# Side-chain edits in a minibinder against a Coprobacillaceae Hpt domain-containing protein

The target is an Hpt domain-containing protein from Coprobacillaceae.

Target sequence: MNLKEAYQQFGGDYQGVMTRLQNEEMITRLAKKFIDDESYQSLKENLEKNNIDEAFRFVHTLKGICSNFGFNDLYESSCLLTEELRNRQTEHVEEYFKKITNDYEKVIQALKQLD

Starting binder: SKEIEEKKEYFRKLLGAYVQAFNLIKSGKIKEAPLRKMLIEVHPDLKEDLKEFVKKHRKNPEVKENYKRHVREKLKKKGLDPELIRFLKFLLSQ

Predicted starting complex, target first:
């Protein structure tokens, strides 16, 4: 699978990331490093512990990473949870985190198949 | 041959990736700490891959002339960081 196909599979903005970072080979290597990023797992753990301030920090970090890579679906789901936690509301936390998990797994699955 | 053309294209892509990573690190354009860490880790991997490519292929005249041409093209650009110039000249010496 090439980089463009991976971005299509997880709903990413391939043209955006190419415009921002300007080199397909470099972007491919950076995206593979995202597989080892701890922001998602740290978010999950802090939500399980009801550590809302830390969960906000990690989802905000994840949102920033997604913006730079053009992971648009995961960016949007991260925005939903970021705003819920910013307002210290918990009504939709489970729903929004479930969406993040689905979008995150799509990204990771595609990135693990990169050539 | 087809294999030689693939080697030429691989080097061109690899050299471009290295130079772009170098420039992004120097510019400070990537601000998020996890993304900056990924960039800083990728940069030396690209550097080593370039060194290994040249070491492996410098006895093939057609491949050698091609990678030297690409390195010379990068060296013609103005305002290059001295560290980048030093590494590009190292590649050219191989």

All structures and binding changes here are computed predictions, unconfirmed by measurement.

## Helix 2 and the loop before it

The first mutant combines Glu32His, Leu35Met and Asp49Gln in the binder, and predicted affinity increases. In the loop, position 32 trades a hydrogen bond to target Asn68 for contact with Ile65, while staying against Gly64. On helix 2, the flexible Met35 keeps leucine's contacts with target Asn68 and Phe69 and also reaches Ile65. Gln49 hydrogen bonds to target Arg29 where aspartate made a salt bridge.

Better coverage of the hydrophobic Ile65 may explain the gain, though no edit is tested alone. All three carry forward into the incumbent, the best design so far and the parent of each new mutant.

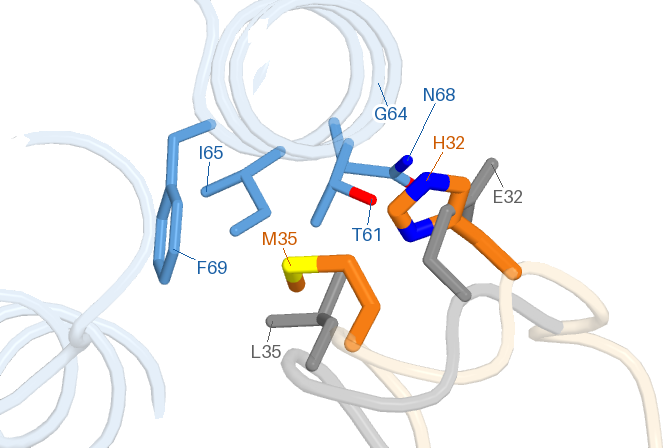
Leu35Met and Glu32His near target Gly64, Ile65, Asn68 and Phe69, with old side chains gray, new ones orange and target residues blue. Each close-up shows one of several predicted models, with close polar atoms joined by dashes; the discussion ignores those that don't recur across predictions.

With Met38Gly, predicted affinity is far lower than the incumbent's. Met38 reaches from helix 2 to target Lys33, Phe34, Asp37, Ile65 and Phe69, whereas glycine only grazes Leu30 and Lys33. The salt bridge from binder Asp45 to target Lys33 also goes. Glycine probably leaves a largely hydrophobic patch uncovered and may loosen the helix.

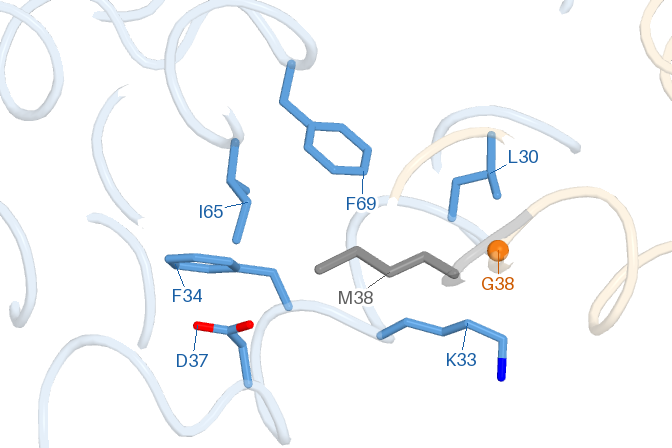
Met38Gly beside target Lys33, Phe34, Ile65 and Phe69.

Tyr10Phe, His32Glu and Gln49Asp together have a strongly negative predicted effect. In the incumbent, Tyr10 on helix 1 brushes target Arg29, Gln49 hydrogen bonds to it, and His32 rests on target Gly64 and Ile65. The mutant cannot be placed reliably on the target. Two edits merely restore starting residues, and the contacts do not explain so large a drop.

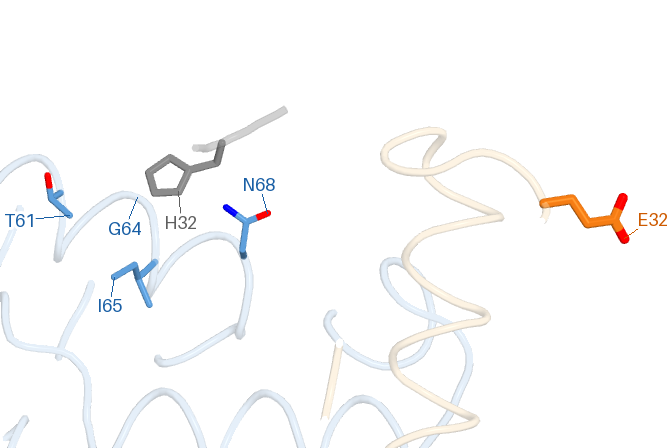
His32Glu laid onto the incumbent's pose, near target Thr61, Gly64, Ile65 and Asn68.

Combining Tyr10Ile, Ile30Tyr and Leu39Glu decreases predicted affinity sharply, with no dependable bound structure. The incumbent's loop residue Ile30 touches target Leu21, and its Leu39 on helix 2 touches target Leu30. A carboxylate facing leucine is a plausible liability, as is a bulkier ring in the loop, but their effects cannot be separated from each other or from Tyr10Ile.

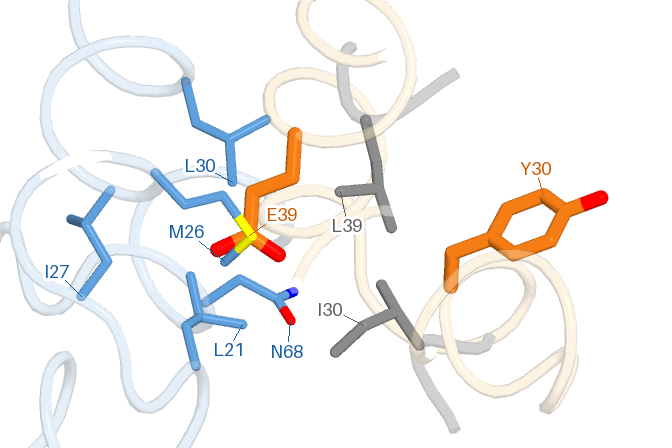
Leu39Glu and Ile30Tyr laid onto the incumbent's pose, near target Leu21, Met26 and Leu30.

## Both helices around target Met26

For Ala17Ile on helix 1, predicted affinity is much lower. Isoleucine meets target Glu25 and Met26 just as alanine does, but binder Gly16 loses its backbone hydrogen bond to target Asn23, and binder Ala21 leaves Met26. The larger, branched side chain seems to prop the helix away from the target.

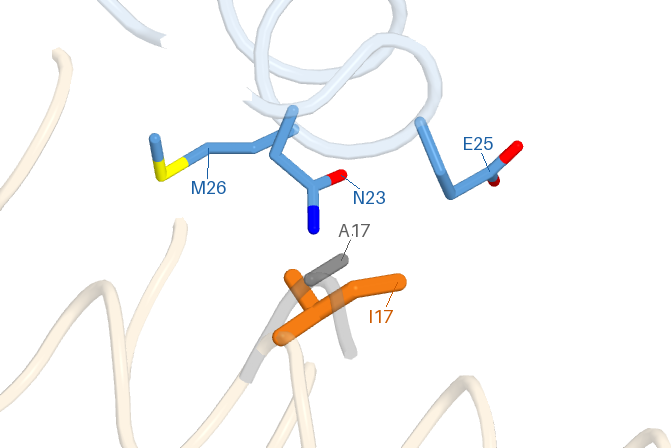
Ala17Ile beside target Asn23, Glu25 and Met26.

The predicted effect of Ala21Glu, His32Thr and Met38Phe is strongly negative, and the binding mode becomes uncertain. The edits put a charge where Ala21 meets target Met26, remove the ring lying over target Gly64 and Ile65, and replace the pliable methionine beside target Phe34 and Phe69 with a rigid aromatic. Any of these could contribute.

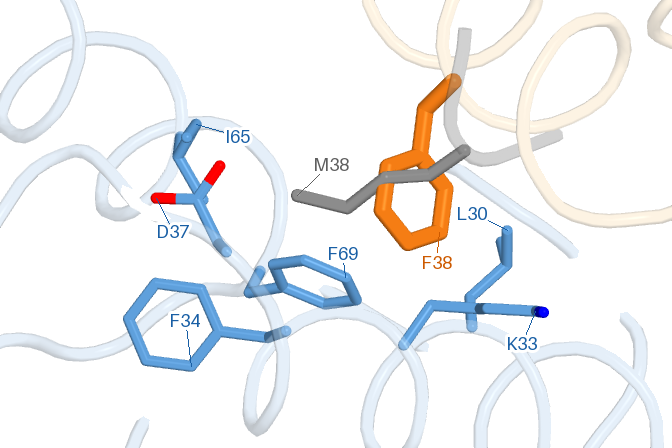
Met38Phe laid onto the incumbent's pose, near target Phe34, Ile65 and Phe69.

Predicted affinity decreases steeply with Tyr10Ser, Met38Asp and Val42Ile. Of methionine's target partners, Asp38 keeps only Lys33. Further along helix 2, Ile42 holds target Leu30 and Lys33 but loses Arg29, and Ser10 makes no lasting contact. A new salt bridge from binder Glu41 to target Lys33 does not compensate. Lost hydrophobic contact at position 38 is a likely contributor, given the glycine result.

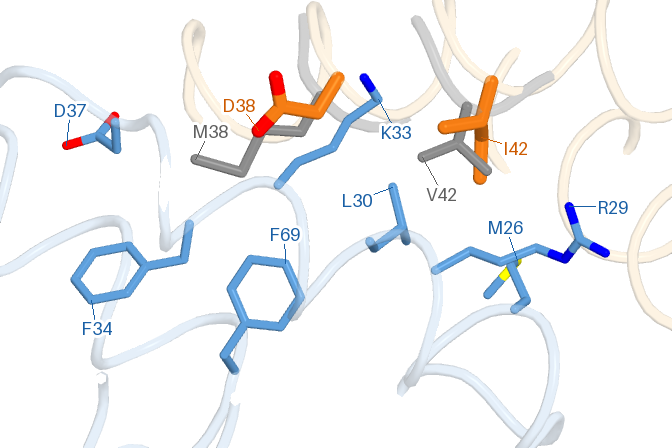
Met38Asp and Val42Ile with target Arg29, Leu30, Lys33, Phe34 and Phe69.

A mutant carrying Gln20Tyr, His32Glu and Met35Leu has far lower predicted affinity. On helix 1, Tyr20 keeps glutamine's hydrogen bond to the target Leu21 backbone and its contacts with Gln22, Asn23 and Met26, and also leans on Leu21. However, binder Gly16 loses its bond to Asn23, and positions 32 and 35 both let go of target Ile65. This fits a role for Ile65 without clearing the tyrosine.

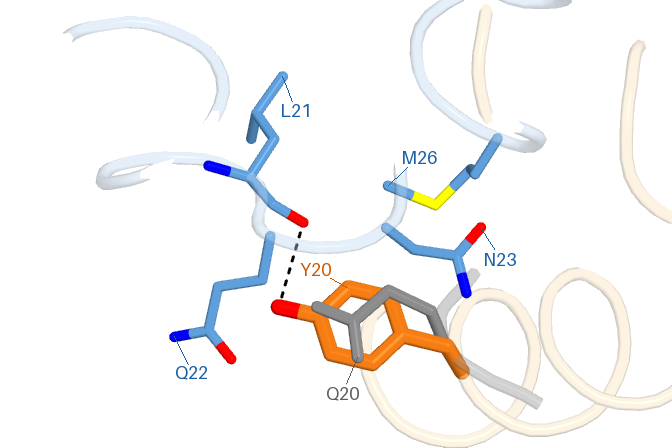
Gln20Tyr beside target Leu21, Gln22, Asn23 and Met26.

Gly16Met, Leu24Glu and Lys29Phe decrease predicted affinity greatly and leave no trustworthy model of the complex. In the incumbent, Gly16 bonds to target Asn23, Leu24 on helix 1 covers target Leu21 and Met26, and the loop's Lys29 has no regular partner. Crowding at position 16 and charge against nonpolar residues at position 24 are both reasonable suspects.

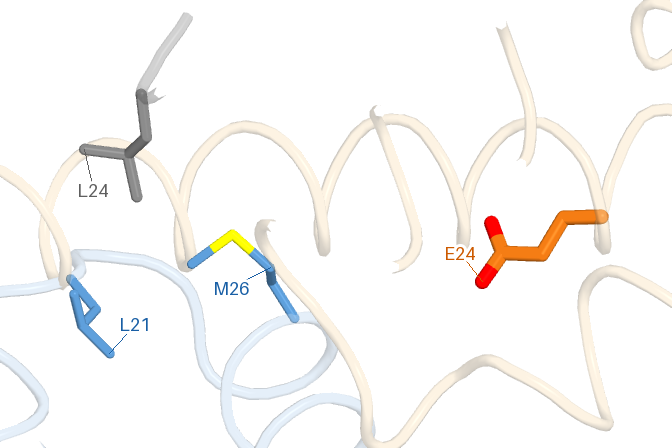
Leu24Glu laid onto the incumbent's pose, near target Leu21 and Met26.

Gly16Thr alone has a negative predicted effect. The backbone hydrogen bond to target Asn23 gives way to a glancing contact, and binder Lys13 loses touch with target Glu25. Having no side chain probably lets glycine bring helix 1 close enough for that bond.

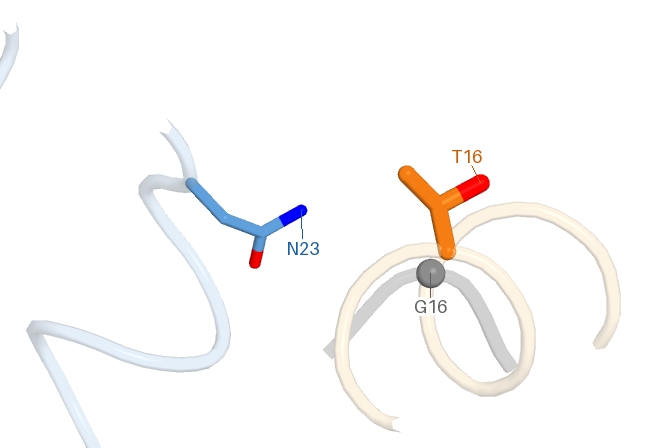
Gly16Thr beside target Asn23.

With Ala17Arg, predicted affinity decreases sharply. Alanine's methyl group sits against target Glu25 and Met26, while the arginine mutant has no reliable placement. Pairing with Glu25 might look attractive, but the site appears too tight for a large residue, as with isoleucine.

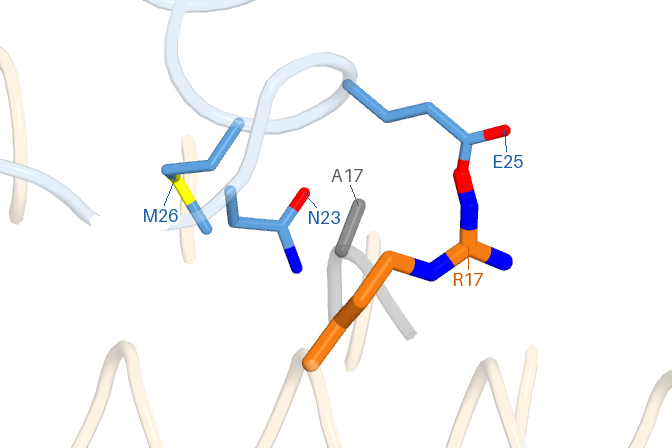
Ala17Arg with target Asn23, Glu25 and Met26.

Leu39Tyr gives much lower predicted affinity. Tyrosine retains leucine's contact with target Leu30 and adds Met26, but helix 1 pays for it: binder Gly16 loses its bond to target Asn23, and binder Gln20 comes off Asn23 and Met26. Extra bulk on helix 2 seems to displace its neighboring helix from the surface they share.

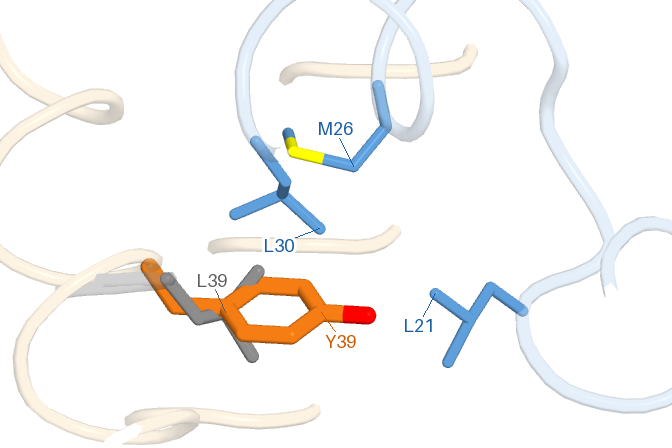
Leu39Tyr near target Leu21, Met26 and Leu30.

## Along the face of helix 2

For Pro34Gln, predicted affinity is higher. Glutamine preserves proline's contacts with target Thr61 and Ile65 and adds a hydrogen bond to Asp37, which proline cannot donate. Nearby, binder His32 now touches target Thr61 and hydrogen bonds to its backbone. The gain plausibly comes from adding polar bonds while keeping the packing at position 34. This mutant becomes the incumbent.

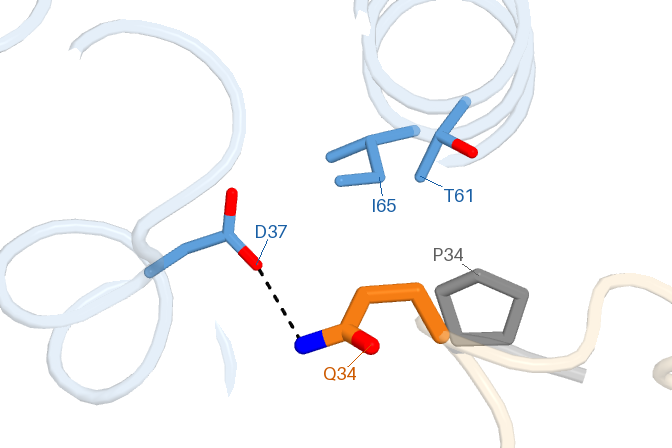
Pro34Gln beside target Asp37, Thr61 and Ile65.

Val42Thr decreases predicted affinity relative to the new incumbent. Valine lies against target Arg29, Leu30 and Lys33, but threonine keeps only Arg29. The two have similar shapes, so the hydroxyl is probably a poor match for a surface made of leucine and the carbon stems of charged residues.

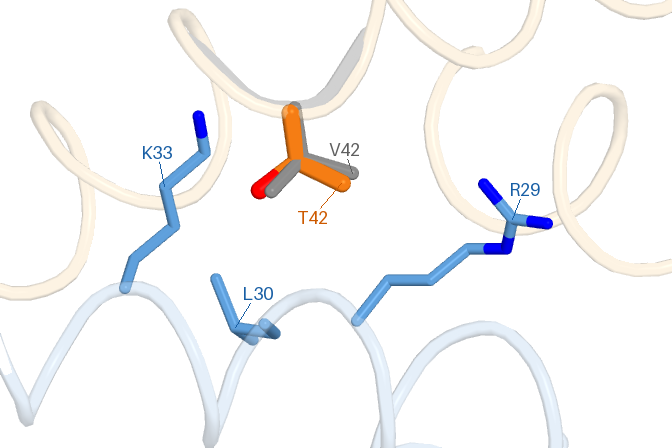
Val42Thr beside target Arg29, Leu30 and Lys33.

## Helix 1 and positions outside the interface

Together, Lys7Ala, Gln20Val and Gln49Asp have a large negative predicted effect, with no convincing bound arrangement. Lys7 has no stable target contact in the incumbent, whereas Gln20 bonds to the target Leu21 backbone and Gln49 to target Arg29. Valine lacks glutamine's reach and amide, which may matter, although the combination prevents singling it out.

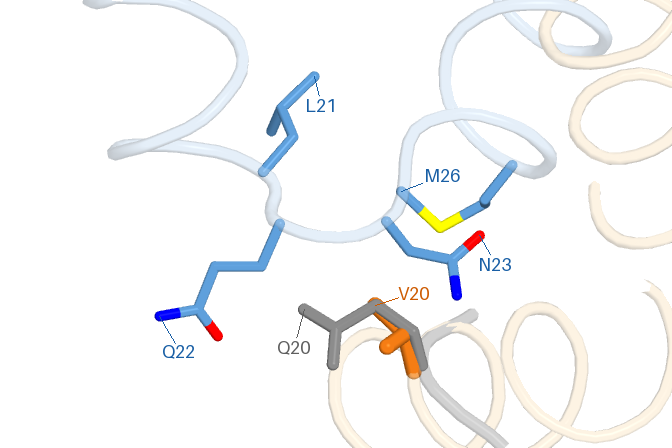
Gln20Val laid onto the incumbent's pose, near target Leu21, Gln22, Asn23 and Met26.

Phe90Tyr leaves predicted affinity essentially unchanged. Neither ring makes sustained contact with the target from this position on helix 4, so the hydroxyl presumably has little to influence. The incumbent keeps Phe90.

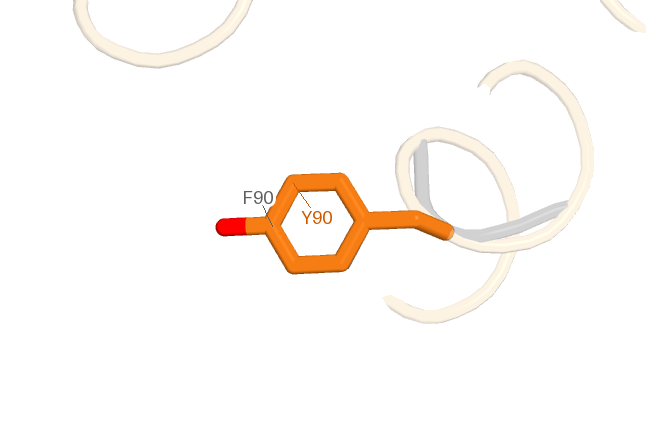
Phe90Tyr, with no target residue close enough to be drawn.

Ala17Ile, now in the Gln34 background, makes predicted affinity far lower. Where alanine fits against target Glu25 and Met26, the isoleucine mutant this time cannot be positioned with confidence. The added bonds near helix 2 apparently do not offset crowding at helix 1.

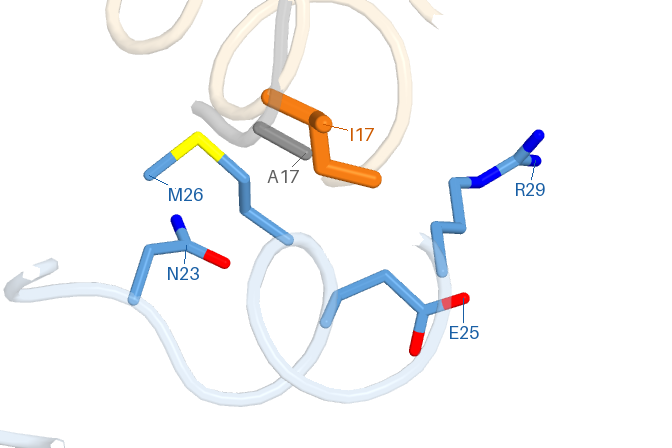
Ala17Ile with target Asn23, Glu25, Met26 and Arg29.

## The whole interface

The best design overall carries Glu32His, Pro34Gln, Leu35Met and Asp49Gln. Its predicted affinity is higher than the starting binder's, and its interface is modelled with confidence.

Final binder: SKEIEEKKEYFRKLLGAYVQAFNLIKSGKIKHAQMRKMLIEVHPDLKEQLKEFVKKHRKNPEVKENYKRHVREKLKKKGLDPELIRFLKFLLSQ

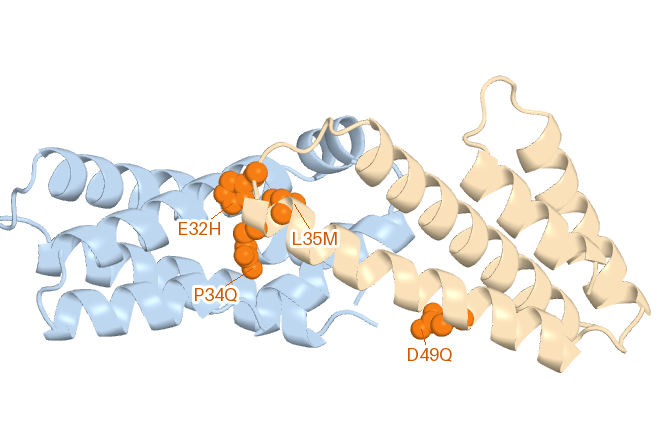
The final complex, with the target pale blue, the binder pale orange and side chains that differ from the start as orange spheres.

On binder helix 1, the predictions favor very small residues, Gly16 and Ala17, facing target Asn23, Glu25 and Met26. They also support a hydrogen-bonding Gln20 and nonpolar Ala21, Leu24 and loop Ile30 around target Leu21 and Met26, though that evidence comes only from combined edits.

On helix 2, they favor a long hydrophobic Met38 against target Phe34, Ile65 and Phe69, modest aliphatic residues at 39 and 42 near target Leu30, and Gln34 as a hydrogen bond donor to target Asp37. Binder His32, Met35 and Gln49 are favored as a set, the first two facing the target stretch from Thr61 to Phe69 and the last facing Arg29.

The predictions argue against bulk at binder positions 16, 17 and 39, removing the side chain at 38, a hydroxyl at 42 and, less directly, acidic residues on the hydrophobic face. Added contacts are favored when the existing ones, especially along helix 1, largely survive.